Interviewer: The target is a B12-binding N-terminal domain-containing protein from Alkalibaculum.

Target sequence: MIDYEGFSKALGKLHEEEALRLAHEFINSDPNEEEEKLFMKAAQNGIDTVAEQFEMRKYSVGELIYAKEILSQIMDMILPKMHAVES

Starting minibinder: MNNAAQFYIQLIILEKLLQKLLIRYIAKKSDDEDDFVKKAKKKIDDADDKLDKILKADDDDIDEDELMDIHREFAKIVVEFYARRQKKRQ

Predicted structure:
Amino acid sequence: MIDYEGFSKALGKLHEEEALRLAHEFINSDPNEEEEKLFMKAAQNGIDTVAEQFEMRKYSVGELIYAKEILSQIMDMILPKMHAVES
Amino acid sequence: MNNAAQFYIQLIILEKLLQKLLIRYIAKKSDDEDDFVKKAKKKIDDADDKLDKILKADDDDIDEDELMDIHREFAKIVVEFYARRQKKRQ
């Protein structure tokens, strides 16, 4: 069972290892459309938190870049699934 | 995953949001004629145009190479940003 709220919080707090662990678990669980929507909503909420912290000056440009790096690693996990799905 | 390509696109949209915040911050500290800011804004505009076309296409017509190119261009902005910071720290 995927901890969508935990992923959202880890991403928003830039807890890289936990965010990547949960993303890896999700991507390899062969999710259905409902589960994909839930995970994407959690990602949106997490990134919204990063944006809010930046606007409030609690996060700086370093945190923005770190969030982008976490997203990049999640995208790297998805690339093989794009190829496999289309085959 | 049922729709990995659409999921990747949505992650690019989140990445773009963060990229816009970065550029906005730098633009506040720079002249509007700053070459880095102009280049970065153009990359965002190009990505928006590409994403609009991709979102209107059928799922079977999604160009994975174009998606990866958008992501790569965003990474180049970050590399250049760090290069600028290193020059200012001298």
């Amino acid at each position: 069972m995927i901890d969508y709220e935990g992923f959202s919080k880890a991403l928003g707090k830039l807890h890289e290892e936990e965010a990547l662990r949960l993303a890896h678990e999700f991507i390899n669980s062969d999710p259905n459309e409902e589960e994909e929507k839930l995970f994407m909503k959690a990602a949106q909420n997490g990134i919204d938190t990063v944006a809010e912290q930046f606007e409030m000056r609690k996060y700086s440009v370093g945190e923005l870049i770190y969030a982008k790096e976490i997203l990049s690693q999640i995208m790297d996990m998805i690339l093989p699934k794009m190829h496999a799905v289309e085959s | 995953m049922n729709n990995a390509a659409q999921f990747y696109i949505q992650l690019i949209i989140l990445e773009k949001l963060l990229q816009k915040l970065l550029i906005r911050y730098i633009a506040k500290k720079s002249d509007d004629e700053d070459d880095f800011v102009k280049k970065a804004k153009k990359k965002i505009d190009d990505a928006d145009d590409k994403l609009d076309k991709i979102l209107k296409a059928d799922d079977d017509d999604i160009d994975e190479d174009e998606l990866m190119d958008i992501h790569r261009e965003f990474a180049k902005i970050v590399v250049e940003f760090y290069a600028r910071r290193q020059k200012k720290r001298q």

Designer: All structures and binding outcomes here are computed predictions, with no measurements behind them.

Interviewer: Is the interaction likely to be reinforced by changing the binder's Phe7 to Met?

Designer: Yes, likely reinforced, and this becomes the current lead. Met7, in helix 1, keeps the ring's contacts with target Phe26, Phe39, Met40 and Ile78 and also reaches Glu36, to which binder Asn3 gains a hydrogen bond. A flexible hydrophobic chain may fit this pocket more easily than a rigid ring.

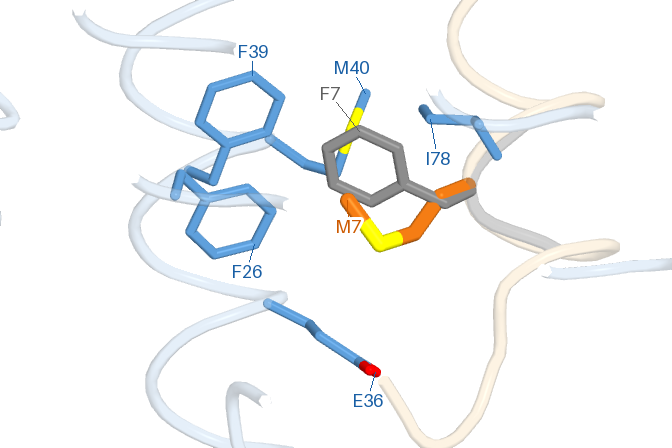
Phe7 to Met, with the old side chain gray, the new one orange, and target Phe26, Glu36, Phe39, Met40 and Ile78 blue. In every panel, a dashed line is a polar contact in that particular model; the discussion ignores those that don't recur across predictions.

Interviewer: Does Leu11 to Tyr, with Glu64 to Asp, improve affinity?

Designer: No, predicted affinity drops. In helix 1, Tyr11 extends beyond target Met40 and Met75 to further nonpolar residues, including Phe39 and Ile74, where its hydroxyl may be costly to bury. In helix 3, the shorter Asp64 loses a hydrogen bond to target His83. Either change could be responsible.

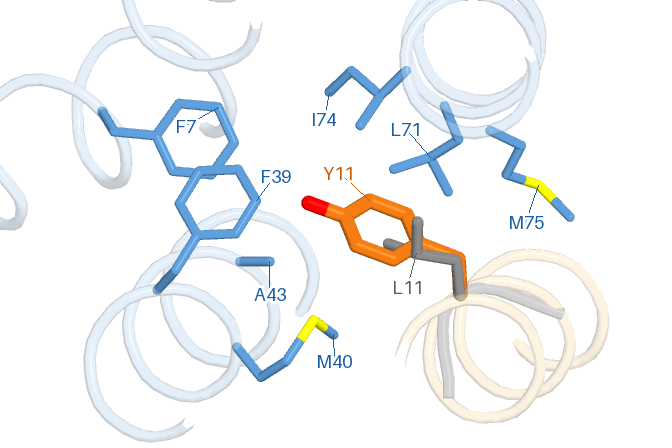
Leu11 to Tyr among target Phe39, Met40, Ala43, Leu71, Ile74 and Met75.

Interviewer: Is a variant with Glu64 to Ile and His71 to Tyr predicted to bind more strongly?

Designer: No, it appears to bind far more weakly. Tyr71, in helix 3, keeps the contacts with target Ser72 and Met75 and adds a hydrogen bond to the Ser72 backbone. But Ile64 gives up the bond to target His83, and binder Phe81 leaves target Val61 and Ile65. Perhaps the pair shifts how helix 3 sits.

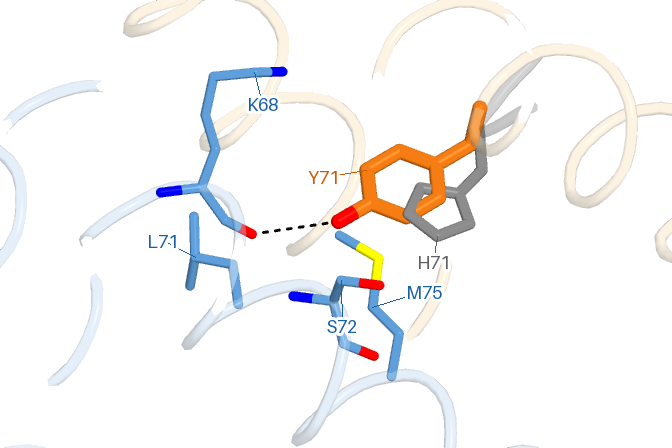
His71 to Tyr beside target Lys68, Leu71, Ser72 and Met75.

Interviewer: Are Glu15 to Leu and Leu21 to Phe likely to reinforce the interaction?

Designer: No, they likely undermine it severely, and no reliable bound structure emerges. In the lead's helix 1, Glu15 forms a salt bridge with target Lys68, while Leu21 nestles against target Ala51, Phe54 and Leu64. Lost charge pairing and added bulk are both plausible causes.

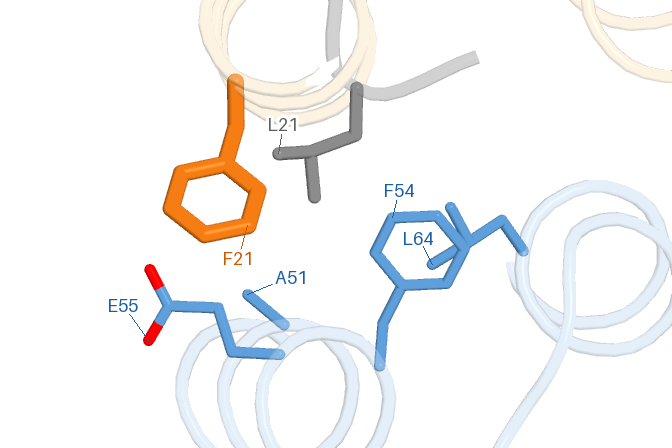
Leu21 to Phe near target Ala51, Phe54, Glu55 and Leu64.

Interviewer: Could you tell me whether Asn3 to Lys improves affinity?

Designer: Predicted affinity drops sharply, leaving the binder's placement uncertain. Asn3, at the start of helix 1, hydrogen bonds to target Glu36 through both backbone and side chain. Lysine offers a complementary charge, but may not reproduce that short-range geometry.

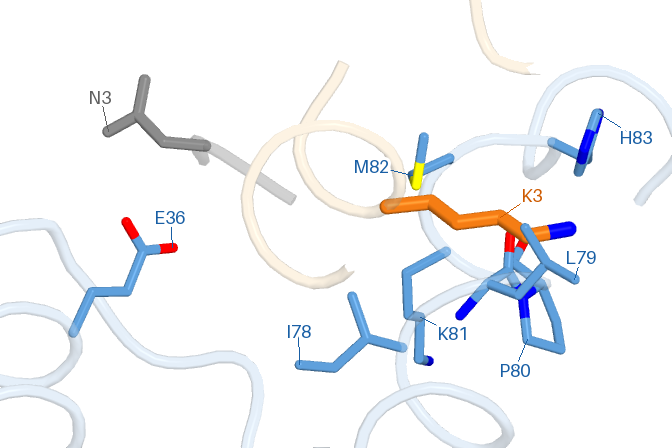
Asn3 to Lys, overlaid on the earlier design's pose, with target Glu36, Lys81 and Met82.

Interviewer: Should Ala5 to Ile plus Leu17 to Glu make it bind more strongly?

Designer: No, predicted binding is comparable, so neither helix 1 change is kept. Ile5 turns a glancing contact with target Met82 into fuller packing. Leu17 only skims the target, whereas Glu17 hydrogen bonds to its Gln44 but sits near its negatively charged Asp48. Binder Asn3 also loses a hydrogen bond to target Glu36. Gains and costs may cancel.

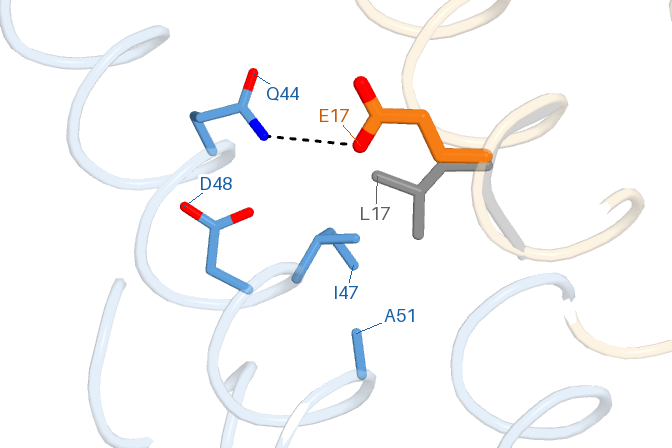
Leu17 to Glu beside target Gln44, Ile47, Asp48 and Ala51.

Interviewer: Is the interaction likely to be reinforced by Ala75 to Glu and Arg84 to Tyr?

Designer: Yes, likely reinforced, and both helix 3 changes join the current lead. Ala75 only grazes target Lys68, while Glu75 reaches far enough for a salt bridge to it and a hydrogen bond to target Ser72. Neither residue at binder position 84 makes a lasting contact. That points toward Glu75, although this round doesn't isolate it.

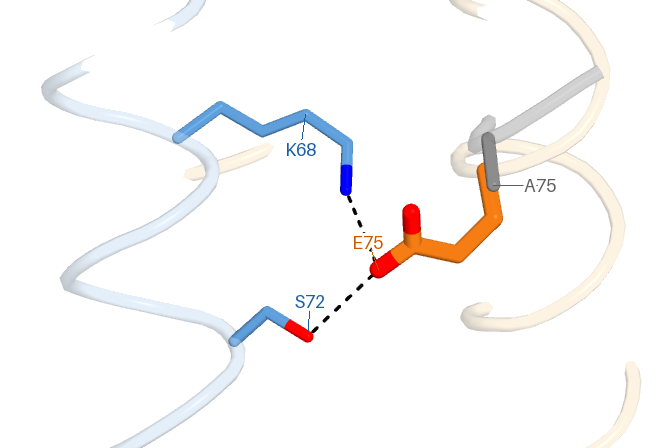
Ala75 to Glu with target Lys68 and Ser72.

Interviewer: What happens to affinity with Tyr8 to Phe, Gln10 to Met, Glu64 to Ala and Phe74 to Tyr?

Designer: It is predicted to drop. In helix 1, Phe8 still lies against target Met75, Ile78 and Met82, and Met10 against Met40. In helix 3, position 74 stays peripheral, while Ala64 loses the hydrogen bond to target His83 and most of its packing. Binder Ile12 and Glu15 also lose some packing, so the cost may be spread out.

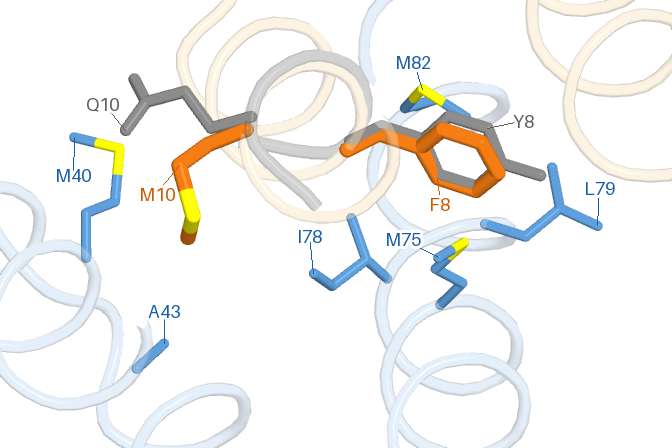
Tyr8 to Phe and Gln10 to Met near target Met40, Met75, Ile78 and Met82.

Interviewer: Is the Tyr25 to Phe variant predicted to bind more strongly?

Designer: No, it appears to bind far more weakly, with no dependable docking arrangement. Tyr25, in helix 1, rests on target Phe54 and Val61. Phenylalanine removes only the hydroxyl, so those contacts don't explain the loss.

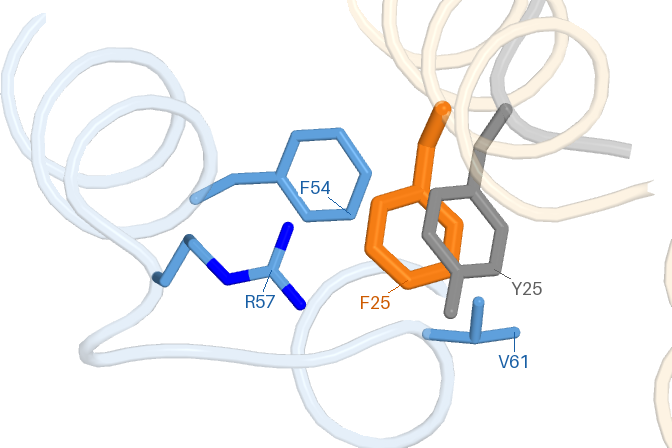
Tyr25 to Phe beside target Phe54, Arg57 and Val61.

Interviewer: Would Asn3 to Arg reinforce the interaction?

Designer: No, it is likely much undermined, and the complex cannot be modelled with confidence. As with lysine, a long positive side chain may be a poor substitute for asparagine's hydrogen bond to target Glu36, at least in this lead.

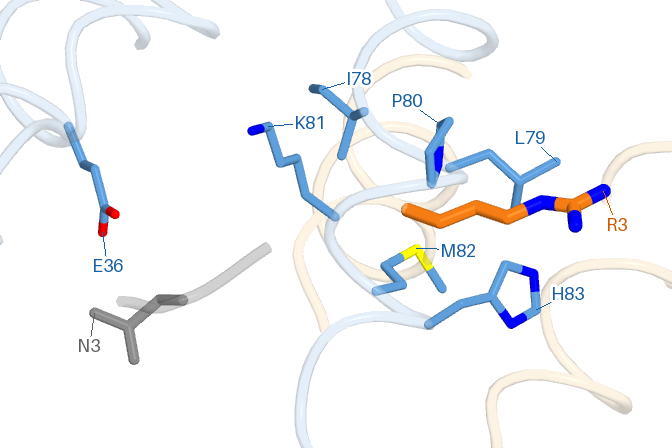
Asn3 to Arg, overlaid on the earlier design's pose, with target Glu36, Lys81 and Met82.

Interviewer: Does affinity improve with Met1 to Ser, Asn3 to Arg, Tyr25 to Phe and Glu64 to Pro together?

Designer: Yes, predicted affinity improves, and all four enter the current lead. The binder's tip switches partners: Met1 lies by target Ile27, Asp30, Pro31 and Lys81, whereas Ser1 makes backbone hydrogen bonds with Lys81 and Met82. Arg3 forms a salt bridge with target Glu36 and bonds to the Pro31 backbone, while binder Asn2 releases Glu36. Phe25 keeps tyrosine's contacts, and Pro64 rests against target Met82 and His83 without the hydrogen bond.

Arg3 and Phe25 each fare badly alone, so context matters. The rearranged tip may make room for arginine, but the contacts don't show why Phe25 is now tolerated.

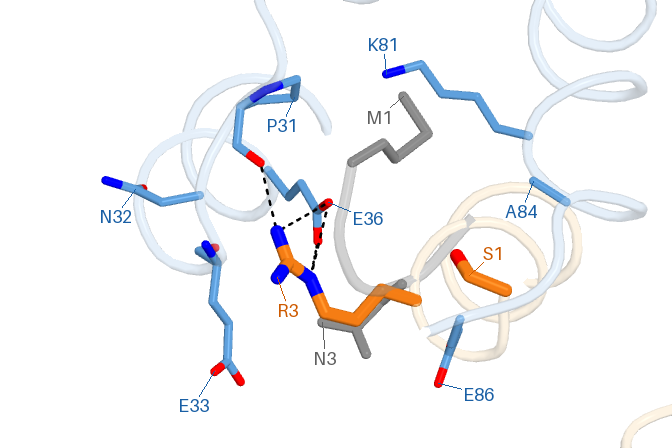
Met1 to Ser and Asn3 to Arg, with the old binder overlaid on the new pose, near target Pro31, Glu36, Lys81 and Glu86.

Interviewer: Is the Arg85 to Tyr variant expected to bind more strongly?

Designer: No, it appears to bind more weakly. Arg85, in helix 3, has no persistent partner on the target, while Tyr85 meets its Val61. Other packing is gained too, though binder Glu15 loses touch with target Met75. The contacts offer no clear reason for the decline.

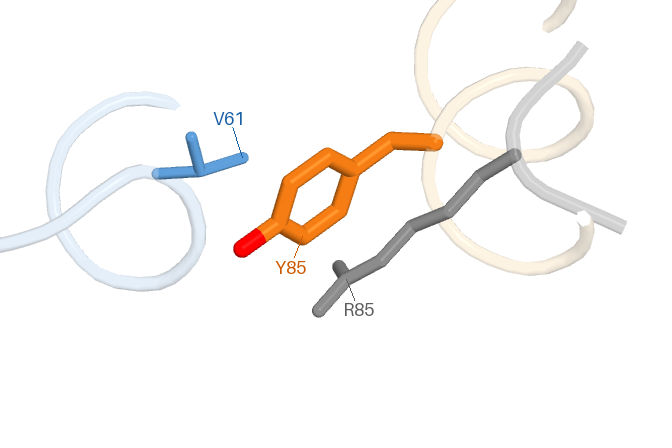
Arg85 to Tyr with target Val61.

Interviewer: Are Ala4 to Leu, Tyr8 to Trp, Glu15 to Ala and Leu18 to Lys likely to reinforce the interaction?

Designer: No, they likely undermine it greatly, and the binding geometry becomes uncertain. These helix 1 changes add bulk beside target Met82, remove a salt bridge to target Lys68, and put a positive charge where Leu18 meets target Ile47, Ala67 and Lys68. Any of these could hurt.

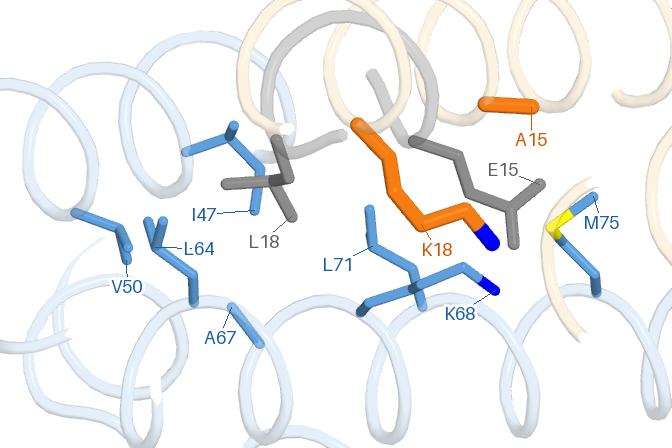
Leu18 to Lys and Glu15 to Ala, overlaid on the earlier design's pose, with target Ile47, Ala67, Lys68 and Met75.

Interviewer: Could you tell me whether Val78 to Ala improves affinity?

Designer: Computed affinity drops. Val78, in helix 3, presses against target Lys68, which alanine hardly reaches. Binder Glu15 and Gln19 also stop packing against that lysine, although Gln19 gains a hydrogen bond to it. I infer that enclosing the lysine's hydrocarbon stem matters alongside pairing its charge.

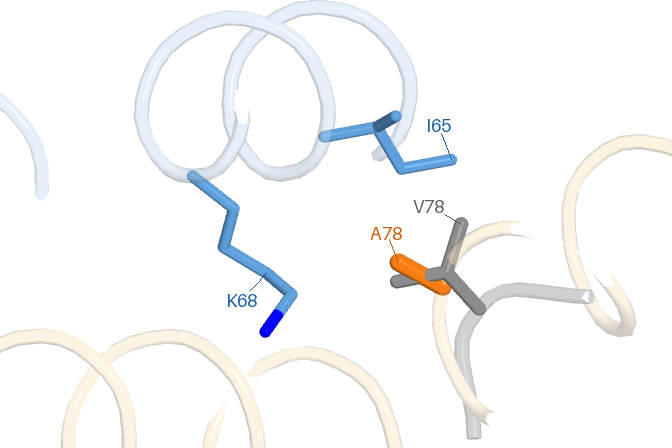
Val78 to Ala beside target Ile65 and Lys68.

Interviewer: Should Asn2 to Phe, Ala4 to Tyr, Tyr8 to Leu and Arg24 to His give stronger binding?

Designer: No, modelled binding is weaker. Along helix 1, Tyr4 adds contact with target Ile78, but Phe2 loses the backbone bond to target Glu86, Leu8 no longer reaches target Leu79 or Met82, and His24 drops the salt bridge to target Glu55. The binder's Ser1 backbone bonds and Arg3 salt bridge also go. Together these losses probably outweigh the gains.

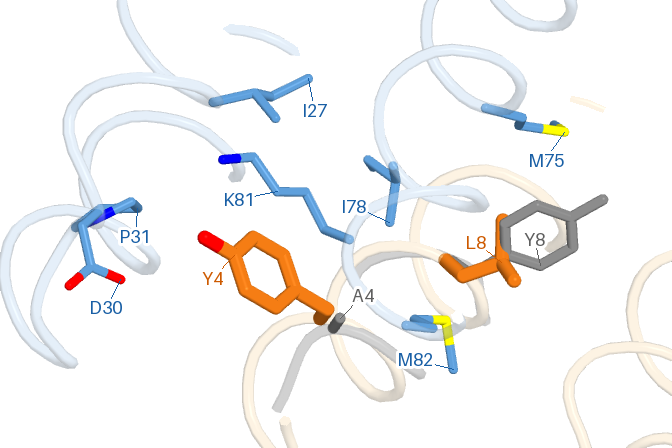
Ala4 to Tyr and Tyr8 to Leu near target Met75, Ile78, Lys81 and Met82.

Interviewer: Is the interaction likely to be reinforced by Asn2 to Tyr and Leu11 to Pro?

Designer: No, likely badly undermined, with no trustworthy model of the complex. In the lead, Asn2 bonds through its backbone to target Glu86, and Leu11 sits against target Met40 and Met75. Proline lacks a backbone amide hydrogen and could disrupt the middle of helix 1, though Tyr2 may contribute.

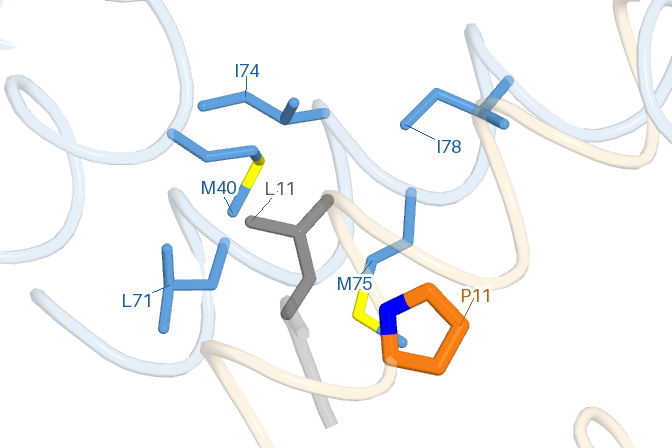
Leu11 to Pro, overlaid on the earlier design's pose, with target Met40, Leu71, Ile74, Met75 and Ile78.

Interviewer: Which design comes out best?

Designer: The round eleven design, predicted to bind far better than the start. It carries Met1 to Ser, Asn3 to Arg, Phe7 to Met, Tyr25 to Phe, Glu64 to Pro, Ala75 to Glu and Arg84 to Tyr.

Final sequence: SNRAAQMYIQLIILEKLLQKLLIRFIAKKSDDEDDFVKKAKKKIDDADDKLDKILKADDDDIDPDELMDIHREFEKIVVEFYAYRQKKRQ

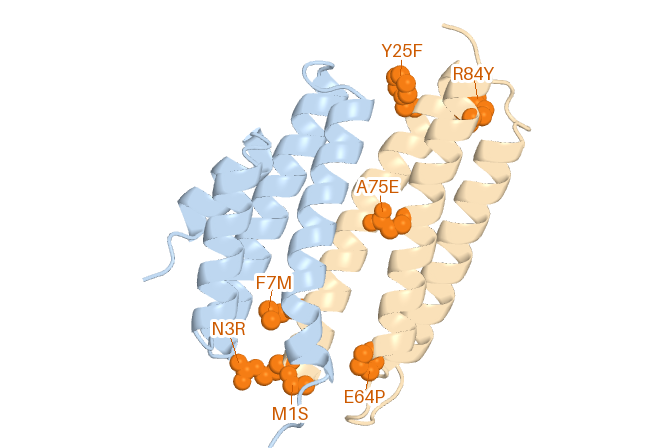
The whole final complex, with the target pale blue, the binder pale orange and side chains that differ from the start as orange spheres.

Interviewer: What does this target want from a binder?

Designer: The predictions favor a hydrophobic stripe along binder helix 1: flexible Met7 by target Phe26 and Met40, leucines at 11, 14, 18 and 21, and aromatic rings at 8 and 25. On helix 3, His71 hydrogen bonds to target Ser72, and Phe81 covers target Val61 and Ile65.

They also favor surrounding target Lys68 with the binder's acidic Glu15 and Glu75 and nonpolar Val78, and pairing binder Arg24 with target Glu55. Opposite target Glu36, they favor Asn3, or Arg3 when accompanied by Ser1, Phe25 and Pro64.

They disfavor shrinking Val78, or introducing Lys3, Arg3 or Phe25 alone. Combined changes suggest, less certainly, avoiding tyrosine or proline at binder position 11, lysine at 18, and loss of the acid at 15. Extra contacts alone do not ensure better predicted binding.